# Fitting a nanobody to a CheC domain protein

How does a binder grip a surface where charged and oily groups sit side by side? This largely helical site on a CheC domain protein from Bacillota mixes acidic side chains with hydrophobic ones. Covering the oily parts is generally favorable, but taking water away from a charge has a cost.

The target sequence: MRAEYIRPFLAAAVEVLKTDFGVDRVERGELRIETSYYTTQEVTAIIGMTGEIEGTAMFGTNKTTARRMVEAVTGTLPPVFDELAESAFAEFGNVVCGRASMLFEQQGWQCTISPPTVVIGRGAIISNGGIQRLVVPLETPLGEVQLAVALRPAGQPARA

The starting nanobody: EVQLVESGGGVVQPGGSLRLSCAASGFHFQYYRMSWVRQAPGKGPEWVSRIFASNGIAYYADSVKGRFTISRDNSKNTLYLQMNSLRPEDTALYYCARWHAKKIEIDSSSQGTLVTVSS

Here is the predicted structure of the unmutated complex.
């Protein structure tokens, strides 16, 4: 697992938080490598990747942060976590992964993303098929959003 | 380069309907949230409606709720605004724009499409 696989996701996530959610500052936490099963957070979006780079990307947060993300785009804080907050977080994962895949393609690696799957509830176990995860927490005024990627080359990368 | 080309404006009577279109190119439209912005004569720009990139969730200014419907077709890189029950105060130059949370930005290539509602 190479640290450069998470870099397009970090770049896209920071850009989306700033432009789409009006976040003024995003602080990147320490990059971790995790080898155990992934355990879901209160709200977790899972996006599959296929092509020359394959695996999964996962975005995790708590319900309060997801509600604040809705407030950032709608102007109204939902009193509870609801279907709009779920959909906004799924959309966040989709947009970040879609923009990250375009950055991979610019580097010569073709890849395609799946629609997001959202898991509501802490503690569900996700297997990444033996692929190590790169994990970076993103700290924002809205709360923390954790980015995790478990990616590997499916074949030789395209020429740079 | 980014290009946003609006069309579908015209002159209608109060109570009429129009459908605006916006053809997008030069960026990955499907991964960008989009909005409609209008500018009435002598006024500053105001947002009208916003739509998420993929899930179709939309948000509207109070002045247009229940009358206007924003939609998109990501396979055609096109944004739409269906305007029903039009009123004279809806008269404005309408622009499509990429969503920005804190400010209204209209791309310099965008010319807008004029909607005039008058008897």
């Amino acid at each position: 697992m190479r640290a450069e696989y998470i870099r397009p996701f970090l770049a896209a996530a920071v850009e989306v938080l700033k432009t789409d959610f009006g976040v003024d500052r995003v602080e990147r936490g320490e990059l971790r490598i995790e080898t155990s099963y992934y355990t879901t957070q209160e709200v977790t979006a899972i996006i599959g990747m296929t092509g020359e780079i394959e695996g999964t990307a996962m975005f995790g947060t708590n319900k309060t942060t997801a509600r604040r993300m809705v407030e950032a785009v709608t102007g109204t804080l939902p009193p509870v976590f609801d279907e709009l907050a779920e959909s906004a977080f799924a959309e966040f994962g989709n947009v970040v992964c879609g923009r990250a895949s375009m950055l991979f393609e610019q580097q010569g690696w073709q890849c395609t993303i799946s629609p997001p799957t959202v898991v509501i509830g802490r503690g569900a176990i996700i297997s990444n098929g033996g692929i190590q995860r790169l994990v970076v927490p993103l700290e924002t005024p809205l709360g923390e959003v954790q980015l995790a990627v478990a990616l590997r080359p499916a074949g030789q990368p395209a020429r740079a | 380069e980014v290009q946003l080309v609006e069309s579908g404006g015209g002159v209608v009577q109060p109570g009429g309907s129009l459908r605006l279109s916006c053809a997008a190119s030069g960026f990955h439209f499907q991964y960008y949230r989009m909005s409609w912005v209008r500018q009435a004569p002598g006024k500053g720009p105001e947002w009208v409606s916003r739509i998420f990139a993929s899930n179709g969730i939309a948000y509207y200014a109070d002045s247009v709720k229940g009358r206007f419907t924003i939609s998109r077709d990501n396979s055609k890189n096109t944004l739409y605004l269906q305007m029903n029950s039009l009123r004279p105060e809806d008269t404005a130059l309408y622009y499509c724009a990429r969503w920005h949370a804190k400010k209204i930005e209209i791309d310099s290539s965008s010319q807008g499409t004029l909607v005039t509602v008058s008897s």

All structures and binding effects here are computed estimates that await experimental testing. Residues are numbered sequentially along each chain, not by an antibody scheme. Each mutant is compared with the reference, the best design so far, and its swaps carry forward only if it becomes the new reference.

## Around the target's Glu91 and Asp20

Problem: How does S54H affect binding?

Solution: Predicted binding is impaired. The binder's Ser54 hydrogen-bonds to target Glu91 and Asn94. The histidine mutant cannot be placed reliably on the target, so what becomes of those bonds is unknown.

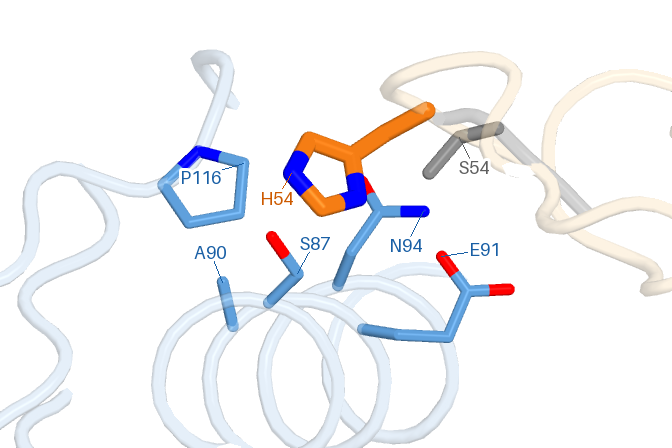
S54H near target Glu91 and Asn94, with the old side chain gray, the new one orange and target residues blue. These views use one predicted model apiece and draw its polar contacts as dashes; the text goes by what most predictions agree on, which may be fewer bonds.

Problem: What happens to binding if we go with A53K+S54A?

Solution: It is predicted to get much weaker. Binder residues 53 and 54 both hold target Glu91 through backbone hydrogen bonds. The swaps add a long, charged side chain and remove a hydroxyl here, but with no dependable model of the complex, neither can be singled out.

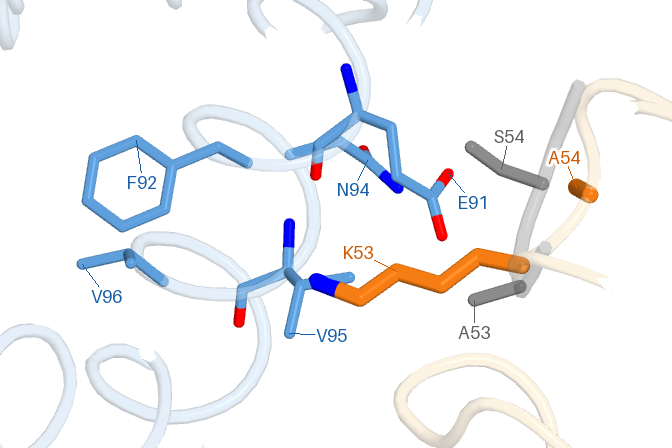
A53K+S54A laid onto the reference pose, near target Glu91, Asn94 and Val95.

Problem: Does R50K help, hurt or make no difference?

Solution: It hurts badly in the prediction. The binder's Arg50 only grazes target Val73, and lysine keeps the charge, yet the mutant's placement becomes uncertain. So faint a contact does not explain the loss.

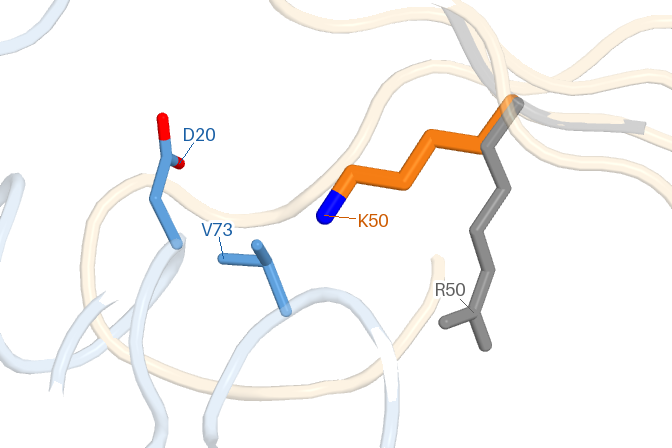
R50K laid onto the reference pose, beside target Asp20 and Val73.

Problem: Is R33I an upgrade?

Solution: Yes, a predicted upgrade, and the new reference. The binder's Arg33 forms salt bridges with target Asp20 and Glu91 and touches Phe21. Isoleucine simply rests against the two acids, while binder Trp99 gains a hydrogen bond to the Asp20 backbone and binder Ser54 settles against target Asn94. Perhaps the salt bridges do not repay the cost of burying arginine, or a compact residue lets its neighbors fit better.

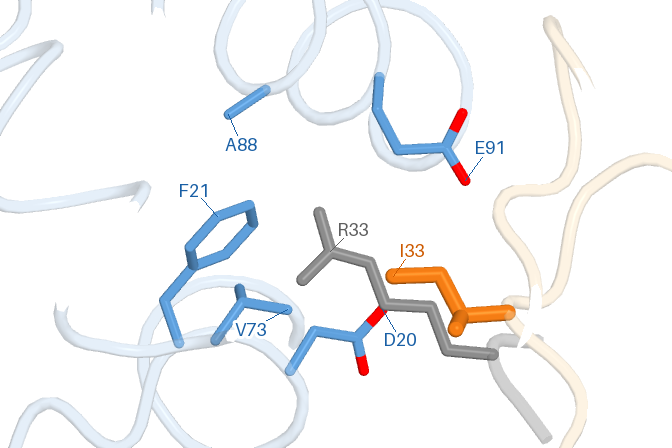
R33I among target Asp20, Phe21 and Glu91.

Problem: Is I33R+N55T likely to reinforce the interaction?

Solution: No, it is expected to undermine it. The binder's restored Arg33 recovers only the salt bridge to target Asp20, and the contacts just gained by Trp99 and Ser54 disappear. Binder Thr55 makes a backbone hydrogen bond to target Glu91, whereas Asn55 only brushes Ser87. The reversal fits a preference for Ile33, though threonine may contribute.

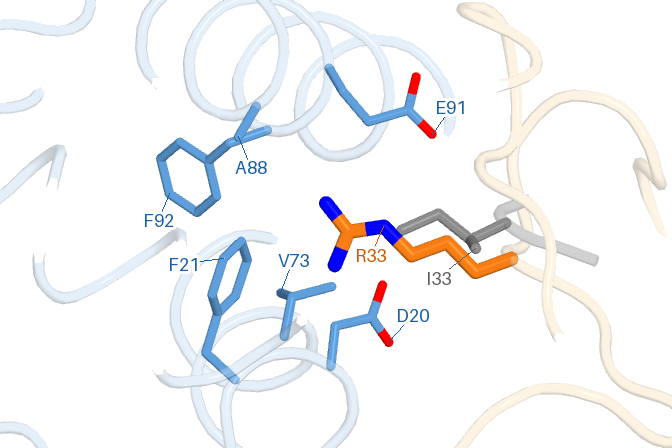
I33R beside target Asp20, Phe21 and Glu91.

## The flanks near target Gly98 and Thr19

Problem: What is the binding outcome of Y31N?

Solution: Computed binding is impaired. The binder's Tyr31 lies against target Gly98 and Ile113, and the shorter asparagine reaches only Gly98. Glycine leaves room on a helix surface that a broad ring plausibly covers better. A new hydrogen bond from binder Asn55 to target Ser87 does not make up the difference.

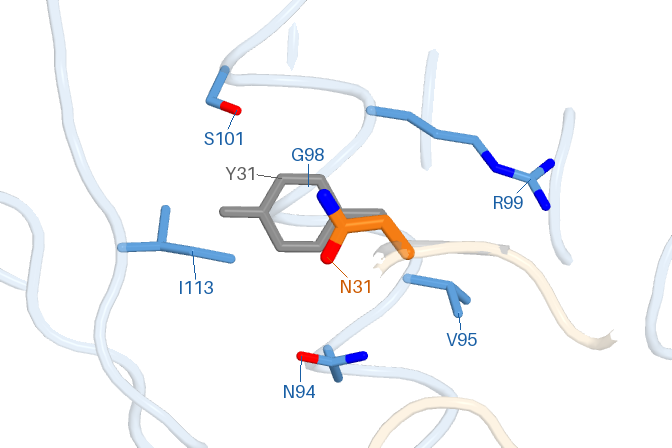
Y31N near target Gly98, Arg99 and Ile113.

Problem: What happens if we go with A101V?

Solution: Modelled binding gets far weaker. The backbone hydrogen bond between binder residue 101 and target Thr19 survives, but its packing shifts from target Phe21 to Asp20. Branched valine may be too wide for alanine's spot, ending up against an acid instead of an aromatic ring.

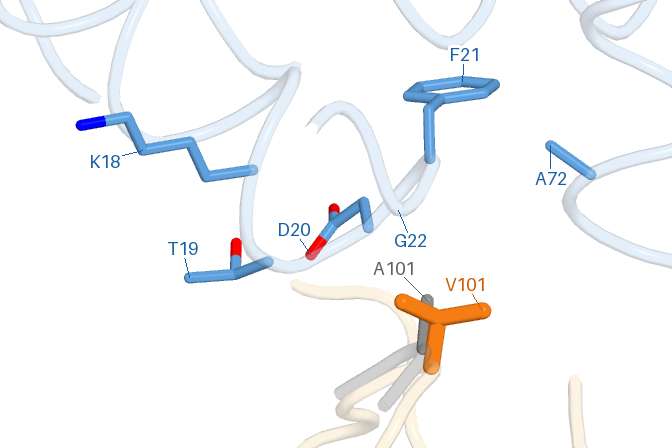
A101V beside target Thr19, Asp20 and Phe21.

## The binder loop along target Glu91

Problem: How does S54V+W99L rate: helpful, harmful or neutral?

Solution: Very harmful to predicted binding. The binder's Val54 keeps the backbone bond to target Glu91 but lacks serine's hydroxyl for the side-chain bond. Binder Leu99 loses tryptophan's hydrogen bond and close fit to target Asp20. Nearby, binder Lys102 leaves target Gly22 and its salt bridge with Asp24 for Ala72. Lost polar contacts are a plausible cause, but the swaps cannot be judged separately.

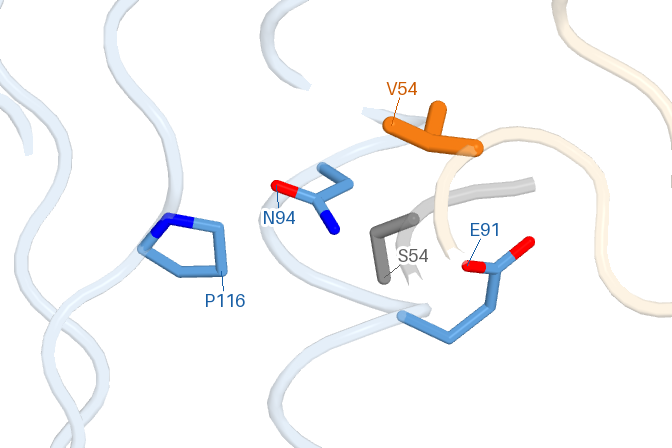
S54V near target Glu91, Asn94 and Pro116.

Problem: Is F52I+S54Y an upgrade?

Solution: No, a large predicted downgrade. The binder's Phe52 spans target Val73, Ala88 and Glu91, while isoleucine retains only Glu91. Binder Tyr54 reaches out to target Ala90 and Pro116 but gives up the side-chain hydrogen bond to Glu91. Either loss could outweigh the added coverage.

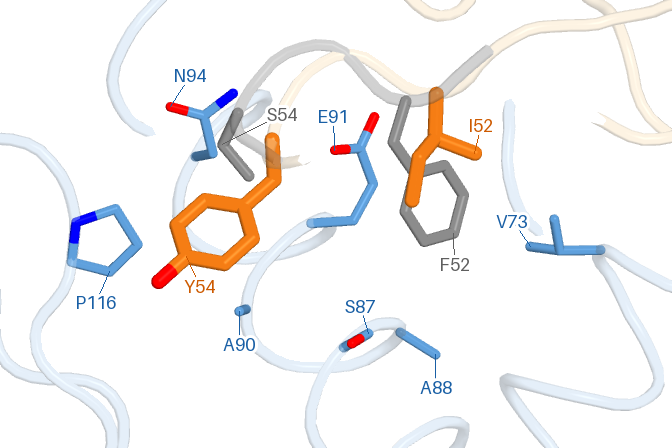
F52I+S54Y among target Val73, Ala88, Glu91 and Pro116.

Problem: Is the interaction likely to be reinforced by F52L+S54H?

Solution: No, it is predicted to stay about as it is, so the reference stands. The binder's Leu52 also loses target Val73 and Ala88. His54, however, covers the same patch as tyrosine while keeping a side-chain hydrogen bond to Glu91. Binder Arg50 and Asn55 gain bonds to target Thr74 and Ser87, respectively. Gains and losses may cancel.

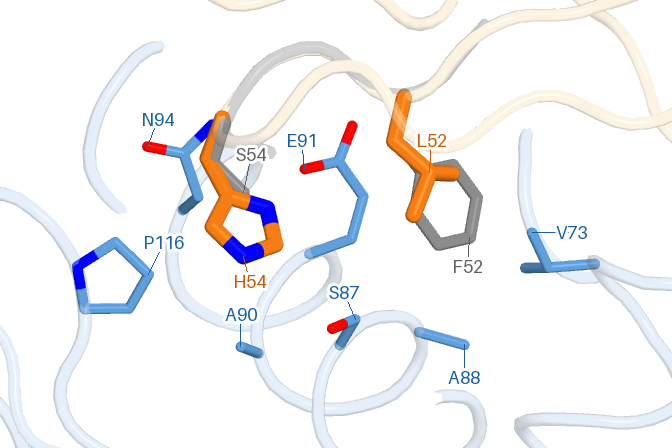
F52L+S54H among target Val73, Ala88, Glu91 and Pro116.

## Beside the target's Arg99

Problem: How would you characterize the effect of Y32T?

Solution: Impaired binding is predicted. The binder's Tyr32 leans on target Arg99, whereas threonine makes no lasting target contact. Aromatic rings pair well with arginine, and that loss seems to outweigh a new contact between binder Ala101 and target Asp20.

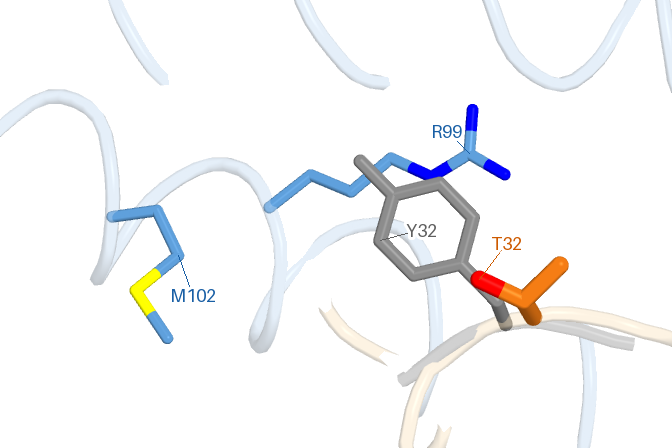
Y32T beside target Arg99 and Met102.

Problem: What happens to binding with Y32L?

Solution: It is expected to weaken. Leucine offers more hydrophobic bulk than threonine, yet it only skims target Arg99. Together, these mutants suggest that binder position 32 benefits from tyrosine's reach and flat face, which greasiness alone cannot replace.

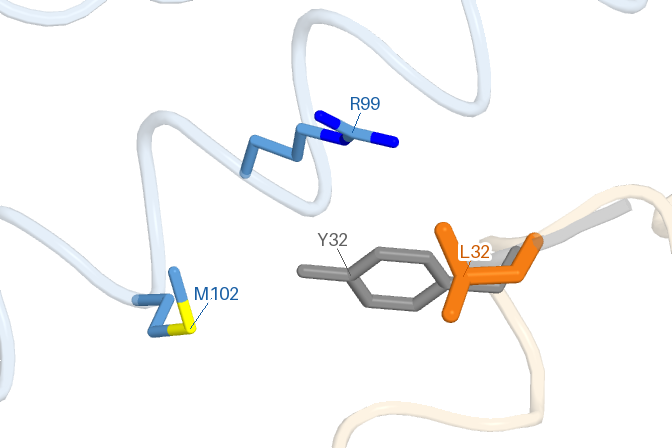
Y32L beside target Arg99 and Met102.

## The patch around target Val73

Problem: Does R50K+I57V help, hurt or leave things level?

Solution: It helps predicted binding, and both swaps join R33I in the reference. The binder's Lys50 touches target Val73 and hydrogen-bonds to its backbone, as Arg50 does in the outgoing reference. Binder Val57, like isoleucine, hardly reaches target Leu84 and Ser87. These unchanged contacts leave the gain unexplained. R50K alone fares badly in the starting design, so its effect may depend on Ile33, Val57 or both.

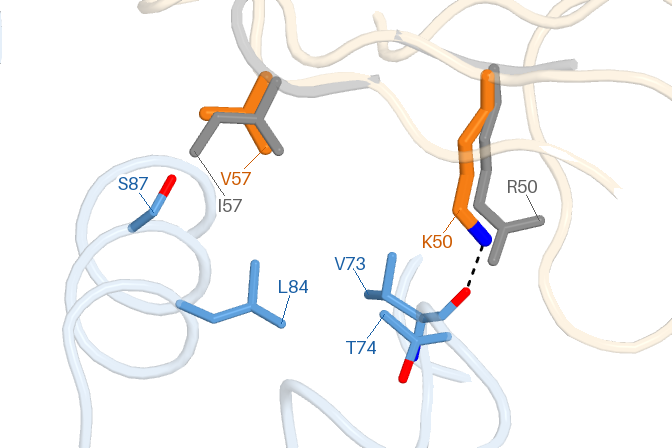
R50K+I57V near target Val73, Thr74, Leu84 and Ser87.

Problem: Would F52K be an upgrade?

Solution: No, a steep computed downgrade. In this reference, the binder's Phe52 nestles among target Val73, Ser87, Ala88 and Glu91. Lysine might seem a natural partner for the glutamate, but the mutant yields no trustworthy binding geometry. A flexible, charged chain is probably a poor substitute for the ring on this partly oily patch.

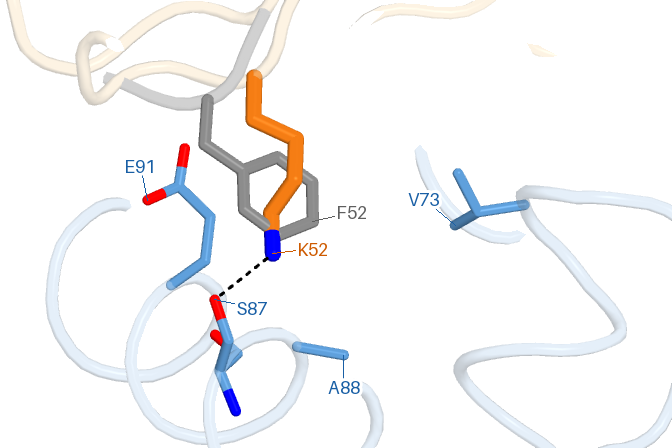
F52K among target Val73, Ser87, Ala88 and Glu91.

## Along the target helix from Ala90 to Met102

Problem: Is Y31L likely to strengthen the interaction?

Solution: No, the prediction is a weaker one. The binder's Leu31 keeps the contact with target Gly98 and the backbone bond to Arg99, and adds packing against Arg99 and Met102. Like asparagine, though, it misses Ile113, which suggests that tyrosine's reach matters. Elsewhere, binder Ser54 and Asn55 gain hydrogen bonds, while binder His28 loses its bond to target Glu105 and Ile33 parts from Glu91.

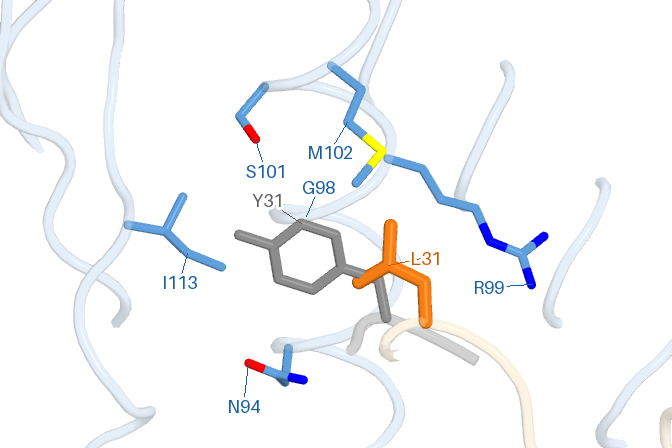
Y31L near target Gly98, Arg99, Met102 and Ile113.

Problem: What is the binding outcome of S54H in the current reference?

Solution: Predicted binding improves, and the swap is kept. The binder's His54 preserves serine's backbone and side-chain hydrogen bonds to target Glu91 and its contact with Asn94, then adds Ala90 and Pro116. Its ring apparently supplies extra packing without sacrificing polar bonding. The same swap sets back the starting design, which lacks Ile33, Lys50 and Val57, so its value depends on the surrounding sequence.

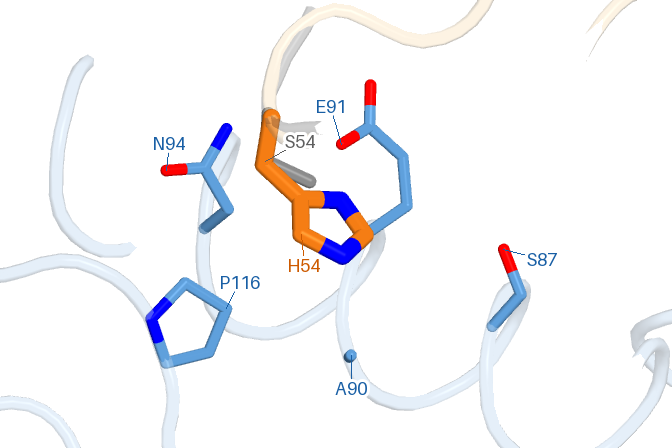
S54H beside target Ala90, Glu91, Asn94 and Pro116.

## From the target's Gly22 loop to the central acids

Problem: What happens if we go with K102Y?

Solution: Binding is predicted to get far weaker. The binder's Lys102 rests on target Gly22. Tyrosine spreads over Gly22, Val23 and Asp24 and hydrogen-bonds to that loop's backbone, so the local contacts do not account for the drop. Removing a positive charge near Asp24 may matter, as may the loss of binder His28's bond to target Glu105.

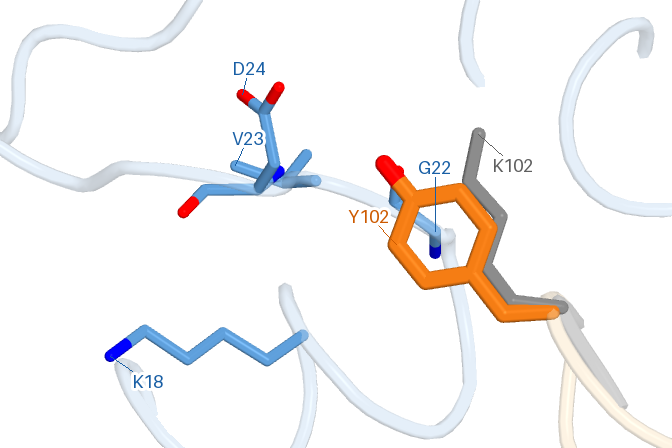
K102Y beside target Gly22, Val23 and Asp24.

Problem: How does Y32S+I33T rate: helpful, harmful or neutral?

Solution: Harmful to modelled binding. The binder's Ser32 gives up tyrosine's packing against target Arg99 and Met102, and neighboring Tyr31 loses its backbone bond to Arg99. Binder Thr33 trades packing against target Asp20 and Glu91 for a hydrogen bond to Glu91. The result matches the other Tyr32 replacements, but threonine's own effect is unresolved.

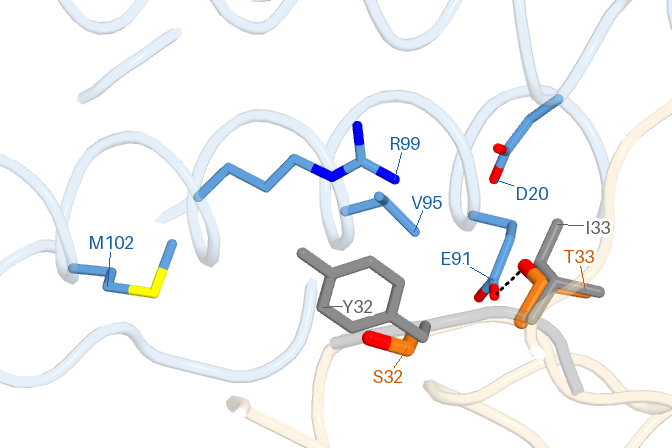
Y32S+I33T among target Asp20, Glu91, Arg99 and Met102.

## The whole interface

The best design carries R33I+R50K+S54H+I57V. It is predicted to bind far better than the starting nanobody, with a confidently modelled interface.

Its sequence: EVQLVESGGGVVQPGGSLRLSCAASGFHFQYYIMSWVRQAPGKGPEWVSKIFAHNGVAYYADSVKGRFTISRDNSKNTLYLQMNSLRPEDTALYYCARWHAKKIEIDSSSQGTLVTVSS

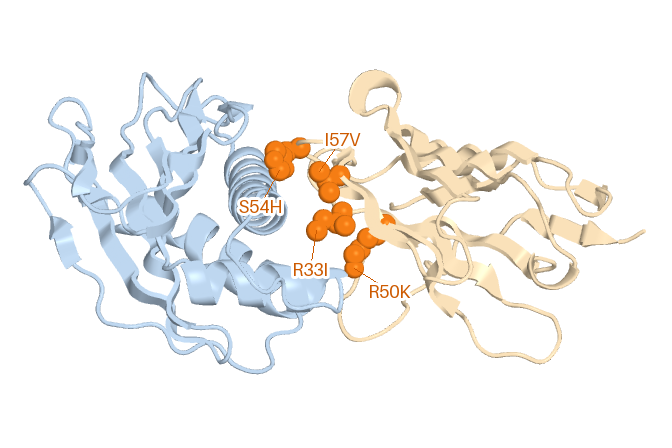
The final complex, with the target pale blue, the binder pale orange and side chains that differ from the start as orange spheres.

What does this target want from a binder? At the center, the predictions favor surrounding target Glu91 with packing and hydrogen bonds. On the binder, that means compact, nonpolar Ile33, backbone bonds from positions 53 and 54, and a side chain at 54 that can also bond to the acid. Histidine does best there once the other retained swaps are present. Lys50, which bonds to the backbone of target Val73, has support only alongside Ile33 and Val57.

Around that center, the predictions favor aromatic rings on the binder: Phe52 across target Val73 and Ala88, Tyr31 reaching from Gly98 to Ile113, and Tyr32 against Arg99. Near target Thr19 to Asp24, they favor a small Ala101 and a positive Lys102 on the binder. Its Trp99 also looks worth keeping for the bond to Asp20, although it is never swapped alone.

The predictions argue against trimming those rings, putting lysine at 52, enlarging Ala101 to valine or replacing Lys102 with tyrosine. They also caution against assuming that every target acid needs a salt bridge, or that a mutant with more contacts is a better design.